Researcher: The target is a CAP domain-containing protein from Corynebacterium: MQSIINHINKYRKAHGLRPVRANAALNGLAQDRANQLVRADKLSHRPQHWNHYPANIPAGGENILQAWSDYSDALLVKLWYESPGHRKIMLDPRVKCIGVGVAINSEGKLYAVQNYGR

The starting nanobody, numbered sequentially along its chain, is: EVQLQASGGGFVQPGGSLRLSCAASGYTFSDGHIGWFRQAPGKEREFVSAIRTSGDDITYYADSVKGRFTISRDNSKNTVYLQMNSLRAEDTATYYCAPDPVRLADDGREYYPYWGQGTQVTVSS

Co-folded model of the target and the binder:
């Protein structure tokens, strides 16, 4: 969890942006979604994910991926960064906090979720 | 674009063995994964096994084949193999190989590999 956040903050620093900080409620939200994705064996965004955020944290976006579990955290974050739509969410100057969730199914397929807060 | 050709199928009795090959042409394996998939008539295509194509041999198996099938690679031949032992009637299917990359969601859109031709495996007495 923190390893992924650290790699995200390396990209944010390189773009002159303030780091995002881990948030316990957003970590819980992201982990719950990662667990749902494993059970569904399907890659999809949480429907109306902003409705699940704490009332005092405006939603700043959601990034997700599916990968074999042998990828490093650095490489997973790099792949999000290399995707223009995912990069836009990672580098939003308005976001202040983040939650990250990761789940792996019995076959070794990983699902990872980022939920950003403003 | 990577072109992958699956071969080595055939008829075999229950308990028998077959070795499938998945050859890449015009391409050296890069960092990523090659997967084996199968589809029986009237069923959806399902995951069988996958292998990382660079670095250490890191392998994955569907629960239904674990302990019976072994995936391996020979990078000098740009080929991935699937050794199938203790074959059962339910292993009867057309087997395909394809790249199995990291997938990133973009508003729920799915990305389908180009499957090409498969190789038929039939397990019957």
């Amino acid at each position: 969890m923190q390893s992924i956040i650290n790699h995200i903050n390396k990209y944010r620093k390189a773009h002159g942006l303030r780091p995002v900080r881990a948030n316990a409620a957003l970590n819980g939200l992201a982990q719950d979604r990662a667990n749902q994705l494993v059970r569904a064996d399907k890659l999809s965004h949480r429907p109306q994910h902003w409705n699940h955020y704490p009332a005092n944290i405006p939603a700043g976006g959601e990034n997700i991926l599916q990968a074999w579990s042998d990828y490093s955290d650095a490489l997973l974050v790099k792949l999000w960064y290399e995707s223009p739509g995912h990069r836009k969410i990672m580098l939003d100057p308005r976001v202040k906090c983040i939650g990250v969730g990761v789940a792996i199914n019995s076959e070794g397929k990983l699902y990872a979720v980022q939920n950003y807060g403003r | 674009e990577v072109q992958l050709q699956a071969s080595g199928g055939g008829f075999v009795q229950p308990g028998g063995s077959l070795r499938l090959s998945c050859a890449a042409s015009g391409y050296t394996f890069s960092d990523g994964h090659i997967g084996w998939f199968r589809q029986a008539p009237g069923k959806e295509r399902e995951f069988v096994s996958a292998i990382r194509t660079s670095g250490d041999d890191i392998t994955y198996y569907a629960d239904s084949v674990k302990g019976r099938f072994t995936i391996s690679r020979d990078n000098s031949k740009n080929t991935v193999y699937l050794q199938m032992n203790s074959l059962r009637a339910e292993d009867t299917a057309t087997y395909y190989c394809a790249p199995d990359p990291v997938r990133l969601a973009d508003d729920g859109r799915e990305y389908y590999p180009y499957w090409g031709q498969g190789t038929q495996v039939t397990v019957s007495s």

Modeller: Every structure and binding effect here is a computational prediction, not a measurement.

Researcher: Round 1 is R103G/A105G, in the binder's CDR3 loop. Arg103 hydrogen-bonds to target Gln66, and Ala105 rests against target Leu43, His45 and Ile64. What happens?

Modeller: The pair is predicted to diminish binding, so the starting design remains the current lead. Gly103 keeps only the backbone bond to Gln66, Gly105 hardly reaches the target, and the binder shifts. Two glycines probably loosen the loop while removing useful contacts.

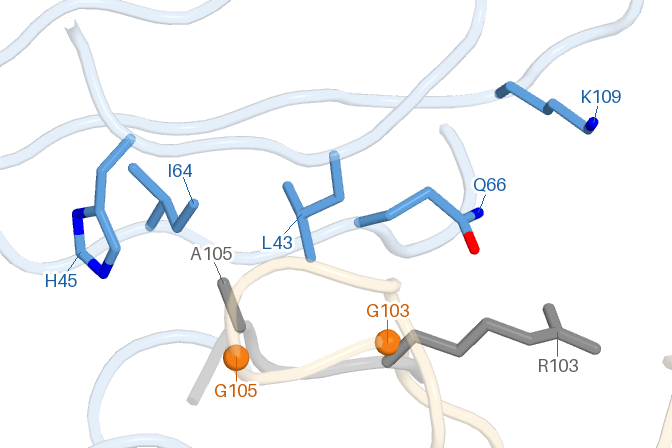
R103G/A105G, with old side chains gray, new ones orange and target residues blue, including Leu43, His45, Ile64 and Gln66. Dashes in these pictures mark polar contacts in a single prediction; a bond that most other predictions lack is treated as absent in the text.

Researcher: Round 2 changes the same alanine through A105Y/D107N. Binder Asp107 has no lasting target contact.

Modeller: This is superior by the score and becomes the current lead. Tyr105 hydrogen-bonds to target Ser83 and lies against His86, which binder Leu104 now also touches. Asn107 finds no steady partner, so tyrosine seems the likelier contributor, though the edits aren't tested separately.

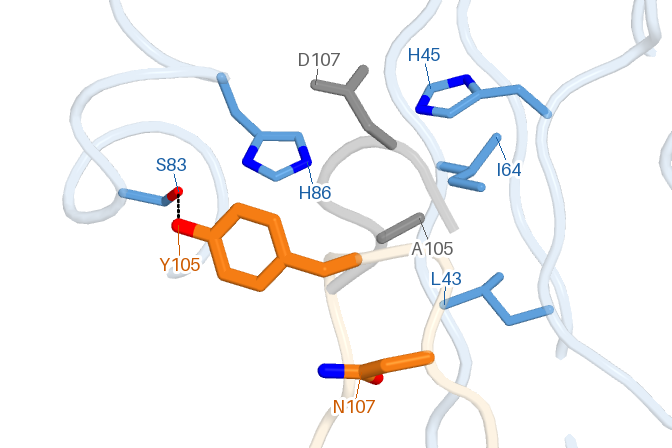
A105Y/D107N, with target Leu43, His45, Ile64, Ser83 and His86.

Researcher: What about round 3, A50F/V102W? Ala50 touches target Trp68, and Val102 sits among target Leu65, Ala67, Tyr71 and Leu79.

Modeller: It is predicted to bind far more weakly and is dropped. No reliable binding arrangement emerges, so I can only suspect that one or both rings are too bulky.

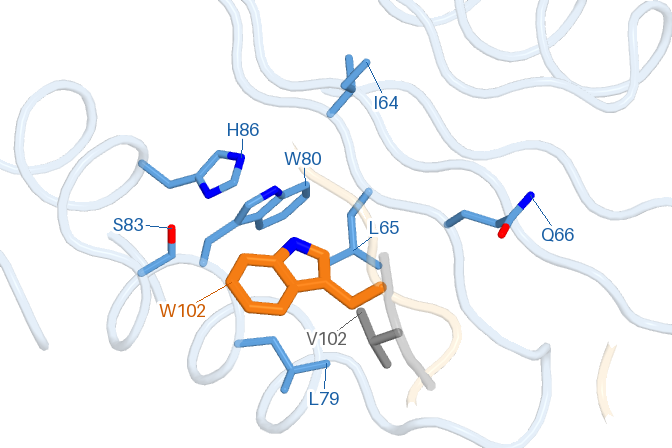
V102W, with target Leu65, Gln66, Leu79 and Trp80.

Researcher: Round 4 is R52E/R103H. Arg52, in CDR2, forms a salt bridge with target Asp70, while Arg103 lies along target Gln66, their backbones hydrogen-bonded.

Modeller: The variant is far inferior by the score. Its placement is too uncertain to read contacts, but glutamate would plausibly repel Asp70. The histidine's share is unknown.

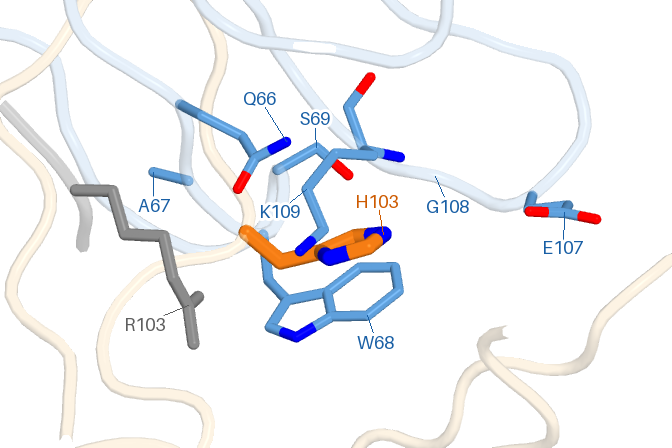
R103H, laid onto the earlier design's pose, with target Gln66, Trp68 and Lys109.

Researcher: Round 5 brings R52K/I58R. Like Arg52, binder Ile58 contacts target Asp70.

Modeller: These edits are predicted to diminish binding sharply, again without a dependable complex. Extra positive charge is apparently not enough here, and side-chain shape may matter too.

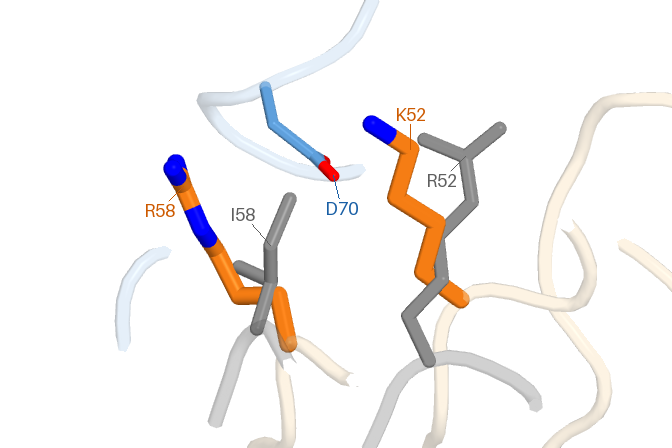
R52K/I58R, with target Asp70.

Researcher: In round 6, L104F/Y105F replaces the leucine touching target Leu65 and His86, and the tyrosine bonded to target Ser83. How does it fare?

Modeller: It is predicted to bind much more weakly, so the current lead stands. Phe104 adds contacts with target Leu79 and Trp80, while Phe105 loses the Ser83 bond and settles against target Leu43, His45 and Ile64. The missing hydroxyl may contribute, but the contacts don't clearly explain so large a drop.

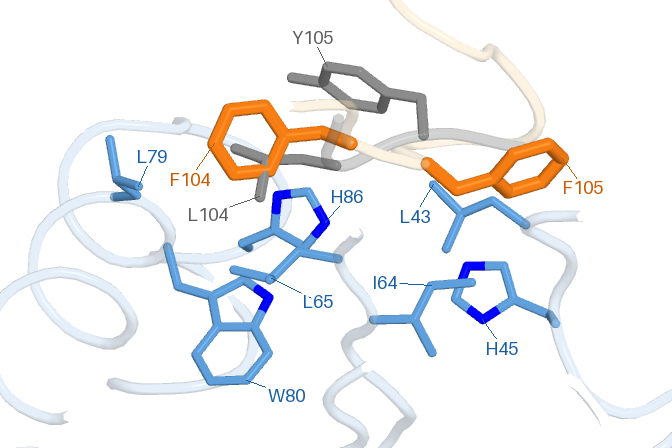
L104F/Y105F, with target Leu43, His45, Leu65, Leu79, Trp80 and His86.

Researcher: Round 7 is D100N/L104F, changing that leucine again. Asp100 hydrogen-bonds to target Trp68 and forms a salt bridge with target Lys109.

Modeller: This combination is predicted to boost binding, and both edits join the current lead. The binder shifts, placing Asn100 against target Leu75 and Leu79, and Phe104 against target Leu65, Leu79, Ser83 and His86. Binder Pro101 gains a backbone hydrogen bond to target Tyr71, and Tyr105 now covers target Leu43, Ser44, His45 and Ile64.

Giving up the salt bridge may let the loop settle onto the hydrophobic surface. Since L104F also appears in round 6, its value may depend on its neighbours.

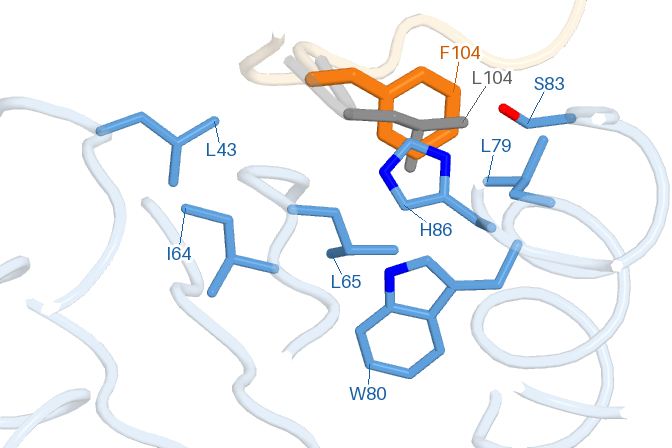
L104F, with target Leu65, Leu79, Ser83 and His86.

Researcher: Round 8, F104L/Y105S, replaces both rings, one beside target Leu79 and the other beside target His45.

Modeller: That is far inferior by the score. Leu104 retains only target Leu65, while Ser105 touches target Ile64 and bonds to His86 through its backbone. Binder Glu110 also loses target Leu43. The smaller side chains probably cover too little surface.

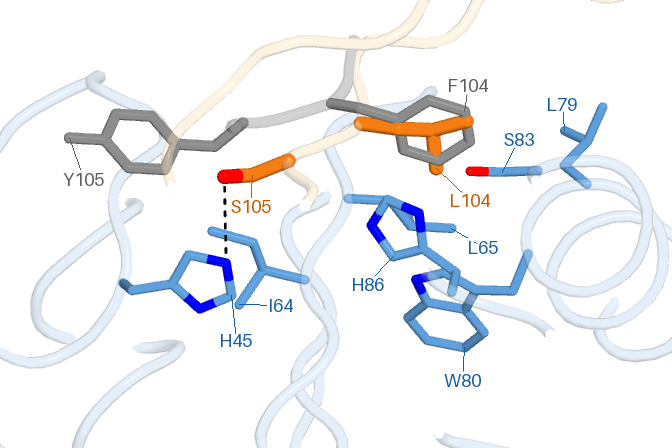
F104L/Y105S, with target His45, Ile64, Leu65, Leu79 and His86.

Researcher: And round 9, N100Y/Y105R? Asn100 touches target Leu75 and Leu79, and Tyr105 spans target Leu43 to His45, plus Ile64.

Modeller: The variant is predicted to bind far more weakly. Tyr100 merely grazes target Tyr71, and Arg105 keeps only His45 and Ile64. Binder Arg103 and Glu110 lose target Leu43 too. New framework contacts apparently cannot make up for a poorly seated CDR3.

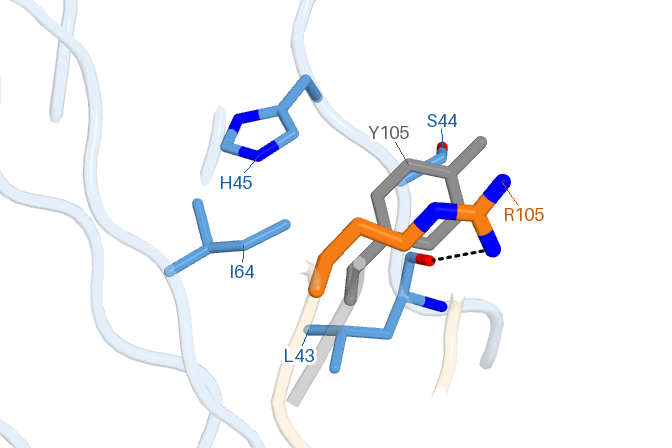
Y105R, with target Leu43, Ser44, His45 and Ile64.

Researcher: Round 10 is H33N/F104L. His33, in CDR1, hydrogen-bonds to target Asp70 and touches Tyr71, while Phe104 occupies the patch around target Leu65 and Leu79.

Modeller: The pair is predicted to diminish binding greatly, and the binder has no trustworthy placement. Shrinking both residues may weaken two anchors at once.

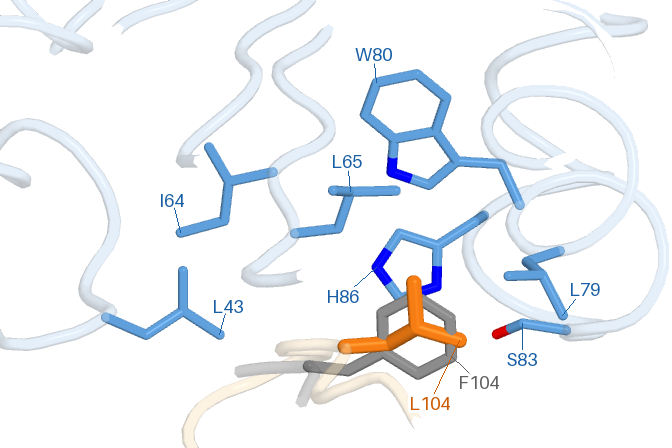
F104L, with target Leu65, Leu79, Ser83 and His86.

Researcher: Round 11, R52K/V102F, changes the arginine paired with target Asp70 and the valine against target Leu65 and Leu79.

Modeller: By the score, it is far inferior. Lys52 scarcely reaches Asp70, and Phe102 trades Leu65 for target Gln66 and Ala67, keeping Leu79. The lost salt bridge, the added bulk or both could be responsible.

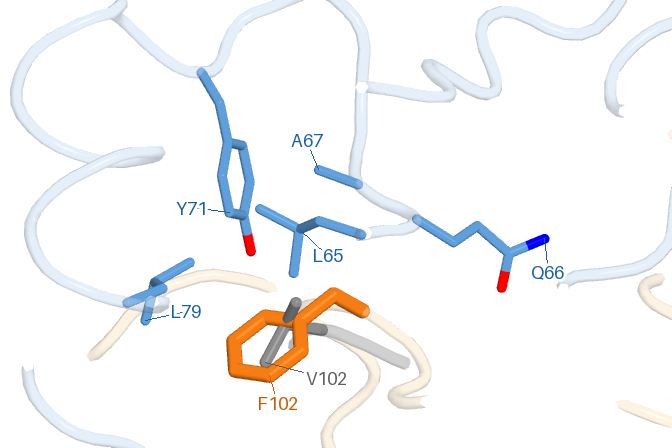
V102F, with target Leu65, Gln66, Ala67 and Leu79.

Researcher: What does F104M/Y105D do in round 12? Phe104 starts on the target's Leu65 and Leu79 patch, and Tyr105 on its Leu43 to His45 stretch.

Modeller: It is predicted to diminish binding steeply. Met104 keeps the ring's partners and adds target Trp80, but Asp105 makes little contact. The binder shifts, and its Phe47 and Tyr60 leave target Trp68. A short, charged side chain probably substitutes poorly for tyrosine's broad face.

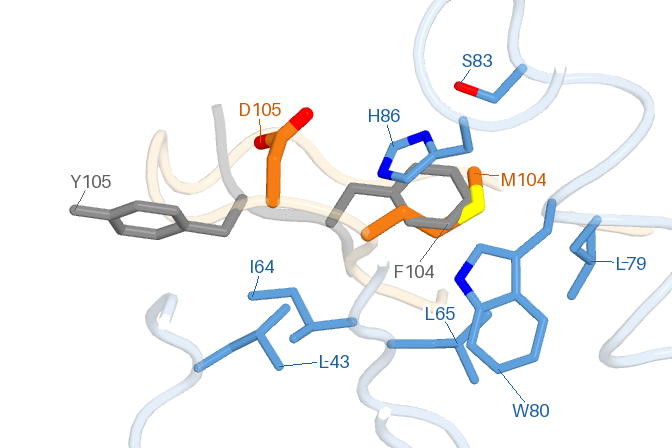
F104M/Y105D, with target Leu43, Leu65, Leu79, Trp80 and His86.

Researcher: Round 13 is I58L/F104Y. Ile58 touches target Asp70, and Phe104 meets target Leu65, Leu79, Ser83 and His86.

Modeller: This is inferior by the score. Both new residues keep those partners, and Tyr104 adds a hydrogen bond to the Leu79 backbone, but binder Tyr60 loses its bond to the Asp70 backbone. Burying a hydroxyl may cost more than it returns, though the contacts leave the cause unclear.

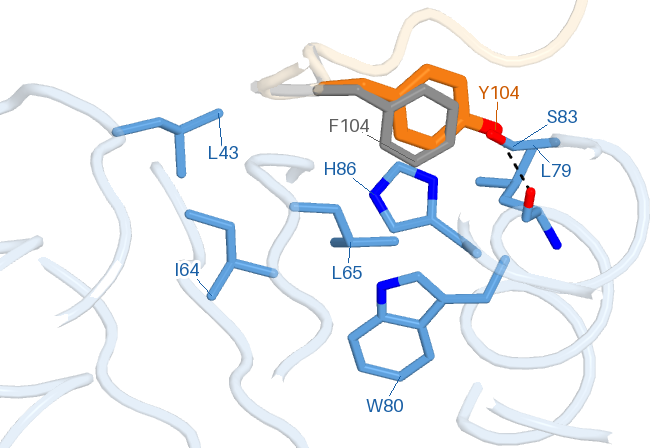
F104Y, with target Leu65, Leu79, Ser83 and His86.

Researcher: Round 14 is Y105P/E110Y. Both old residues touch target Leu43, and Glu110 also hydrogen-bonds to its backbone.

Modeller: The design is predicted to bind much more weakly. Pro105 keeps target Leu43, His45 and Ile64 but loses Ser44, and Tyr110 only brushes target Trp68. A looser hold on Leu43 and proline's backbone constraints are both plausible causes.

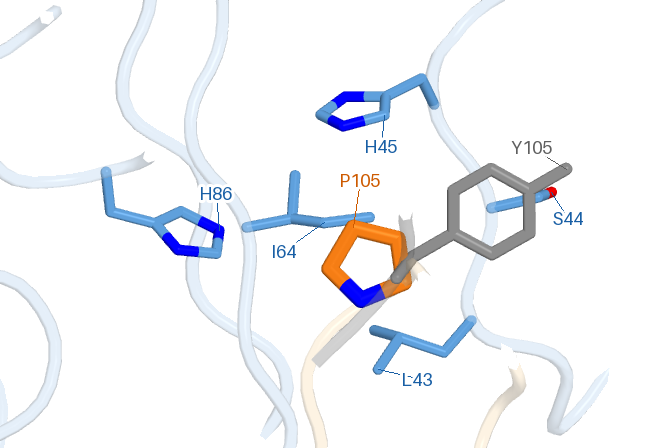
Y105P, with target Leu43, Ser44, His45 and Ile64.

Researcher: Round 15, F104S/Y105P, replaces the rings lying against target Leu79 and His45, respectively. What follows?

Modeller: It is far inferior by the score, with no credible docking arrangement. Removing both rings probably takes away much of the loop's hydrophobic contact.

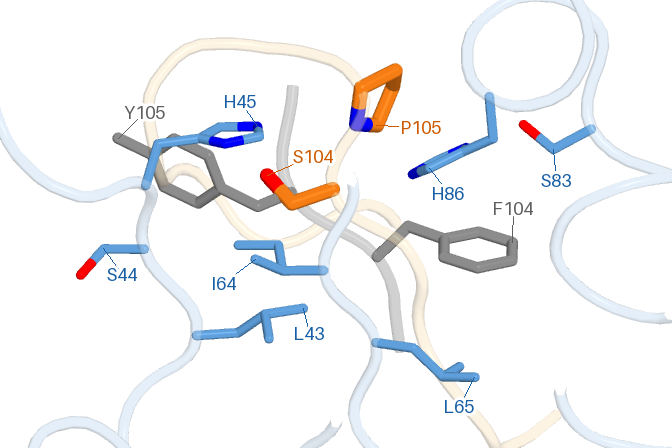
F104S/Y105P, with target Leu43, His45, Ile64, Leu65 and His86.

Researcher: Which design is best overall?

Modeller: The round 7 design, carrying D100N/L104F/A105Y/D107N, is predicted to bind more tightly than the start, with a confidently modelled interface: EVQLQASGGGFVQPGGSLRLSCAASGYTFSDGHIGWFRQAPGKEREFVSAIRTSGDDITYYADSVKGRFTISRDNSKNTVYLQMNSLRAEDTATYYCAPNPVRFYDNGREYYPYWGQGTQVTVSS

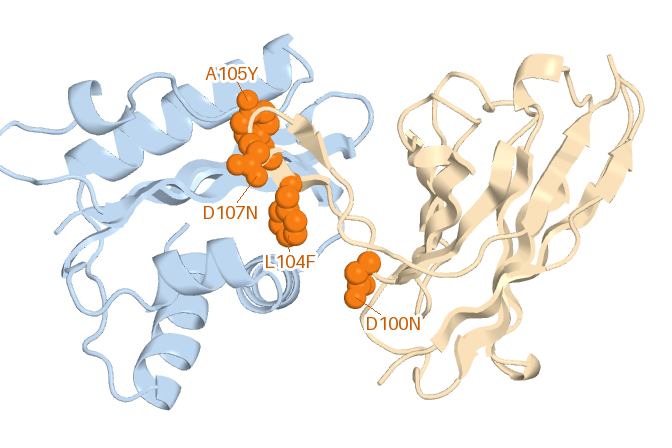
The final complex, with the target pale blue, the binder pale orange and side chains that differ from the start as orange spheres.

Researcher: What does this target want from a binder?

Modeller: The predictions favor two contact regions, though paired edits leave individual contributions uncertain. In one, binder His33, Arg52, Ile58 and Tyr60 surround target Asp70, with arginine supplying the salt bridge, while the binder's Phe47 and Tyr60 rings meet target Trp68.

In the other, CDR3 covers a largely hydrophobic surface. The favored combination has neutral Asn100 by target Leu75 and Leu79, compact Val102 and aromatic Phe104 on target Leu65 and Leu79, and Tyr105 across target Leu43 to His45. Binder Arg103 and Glu110 add hydrogen bonds to target Gln66 and Leu43, respectively.

In the pairs tried, the predictions disfavor replacing binder Arg52 or Arg103, putting large rings at 100 or 102, and exchanging Tyr105 for small or charged residues. Even conservative edits, such as lysine at 52 or phenylalanine at 105, deserve caution and should be judged together with their neighbours.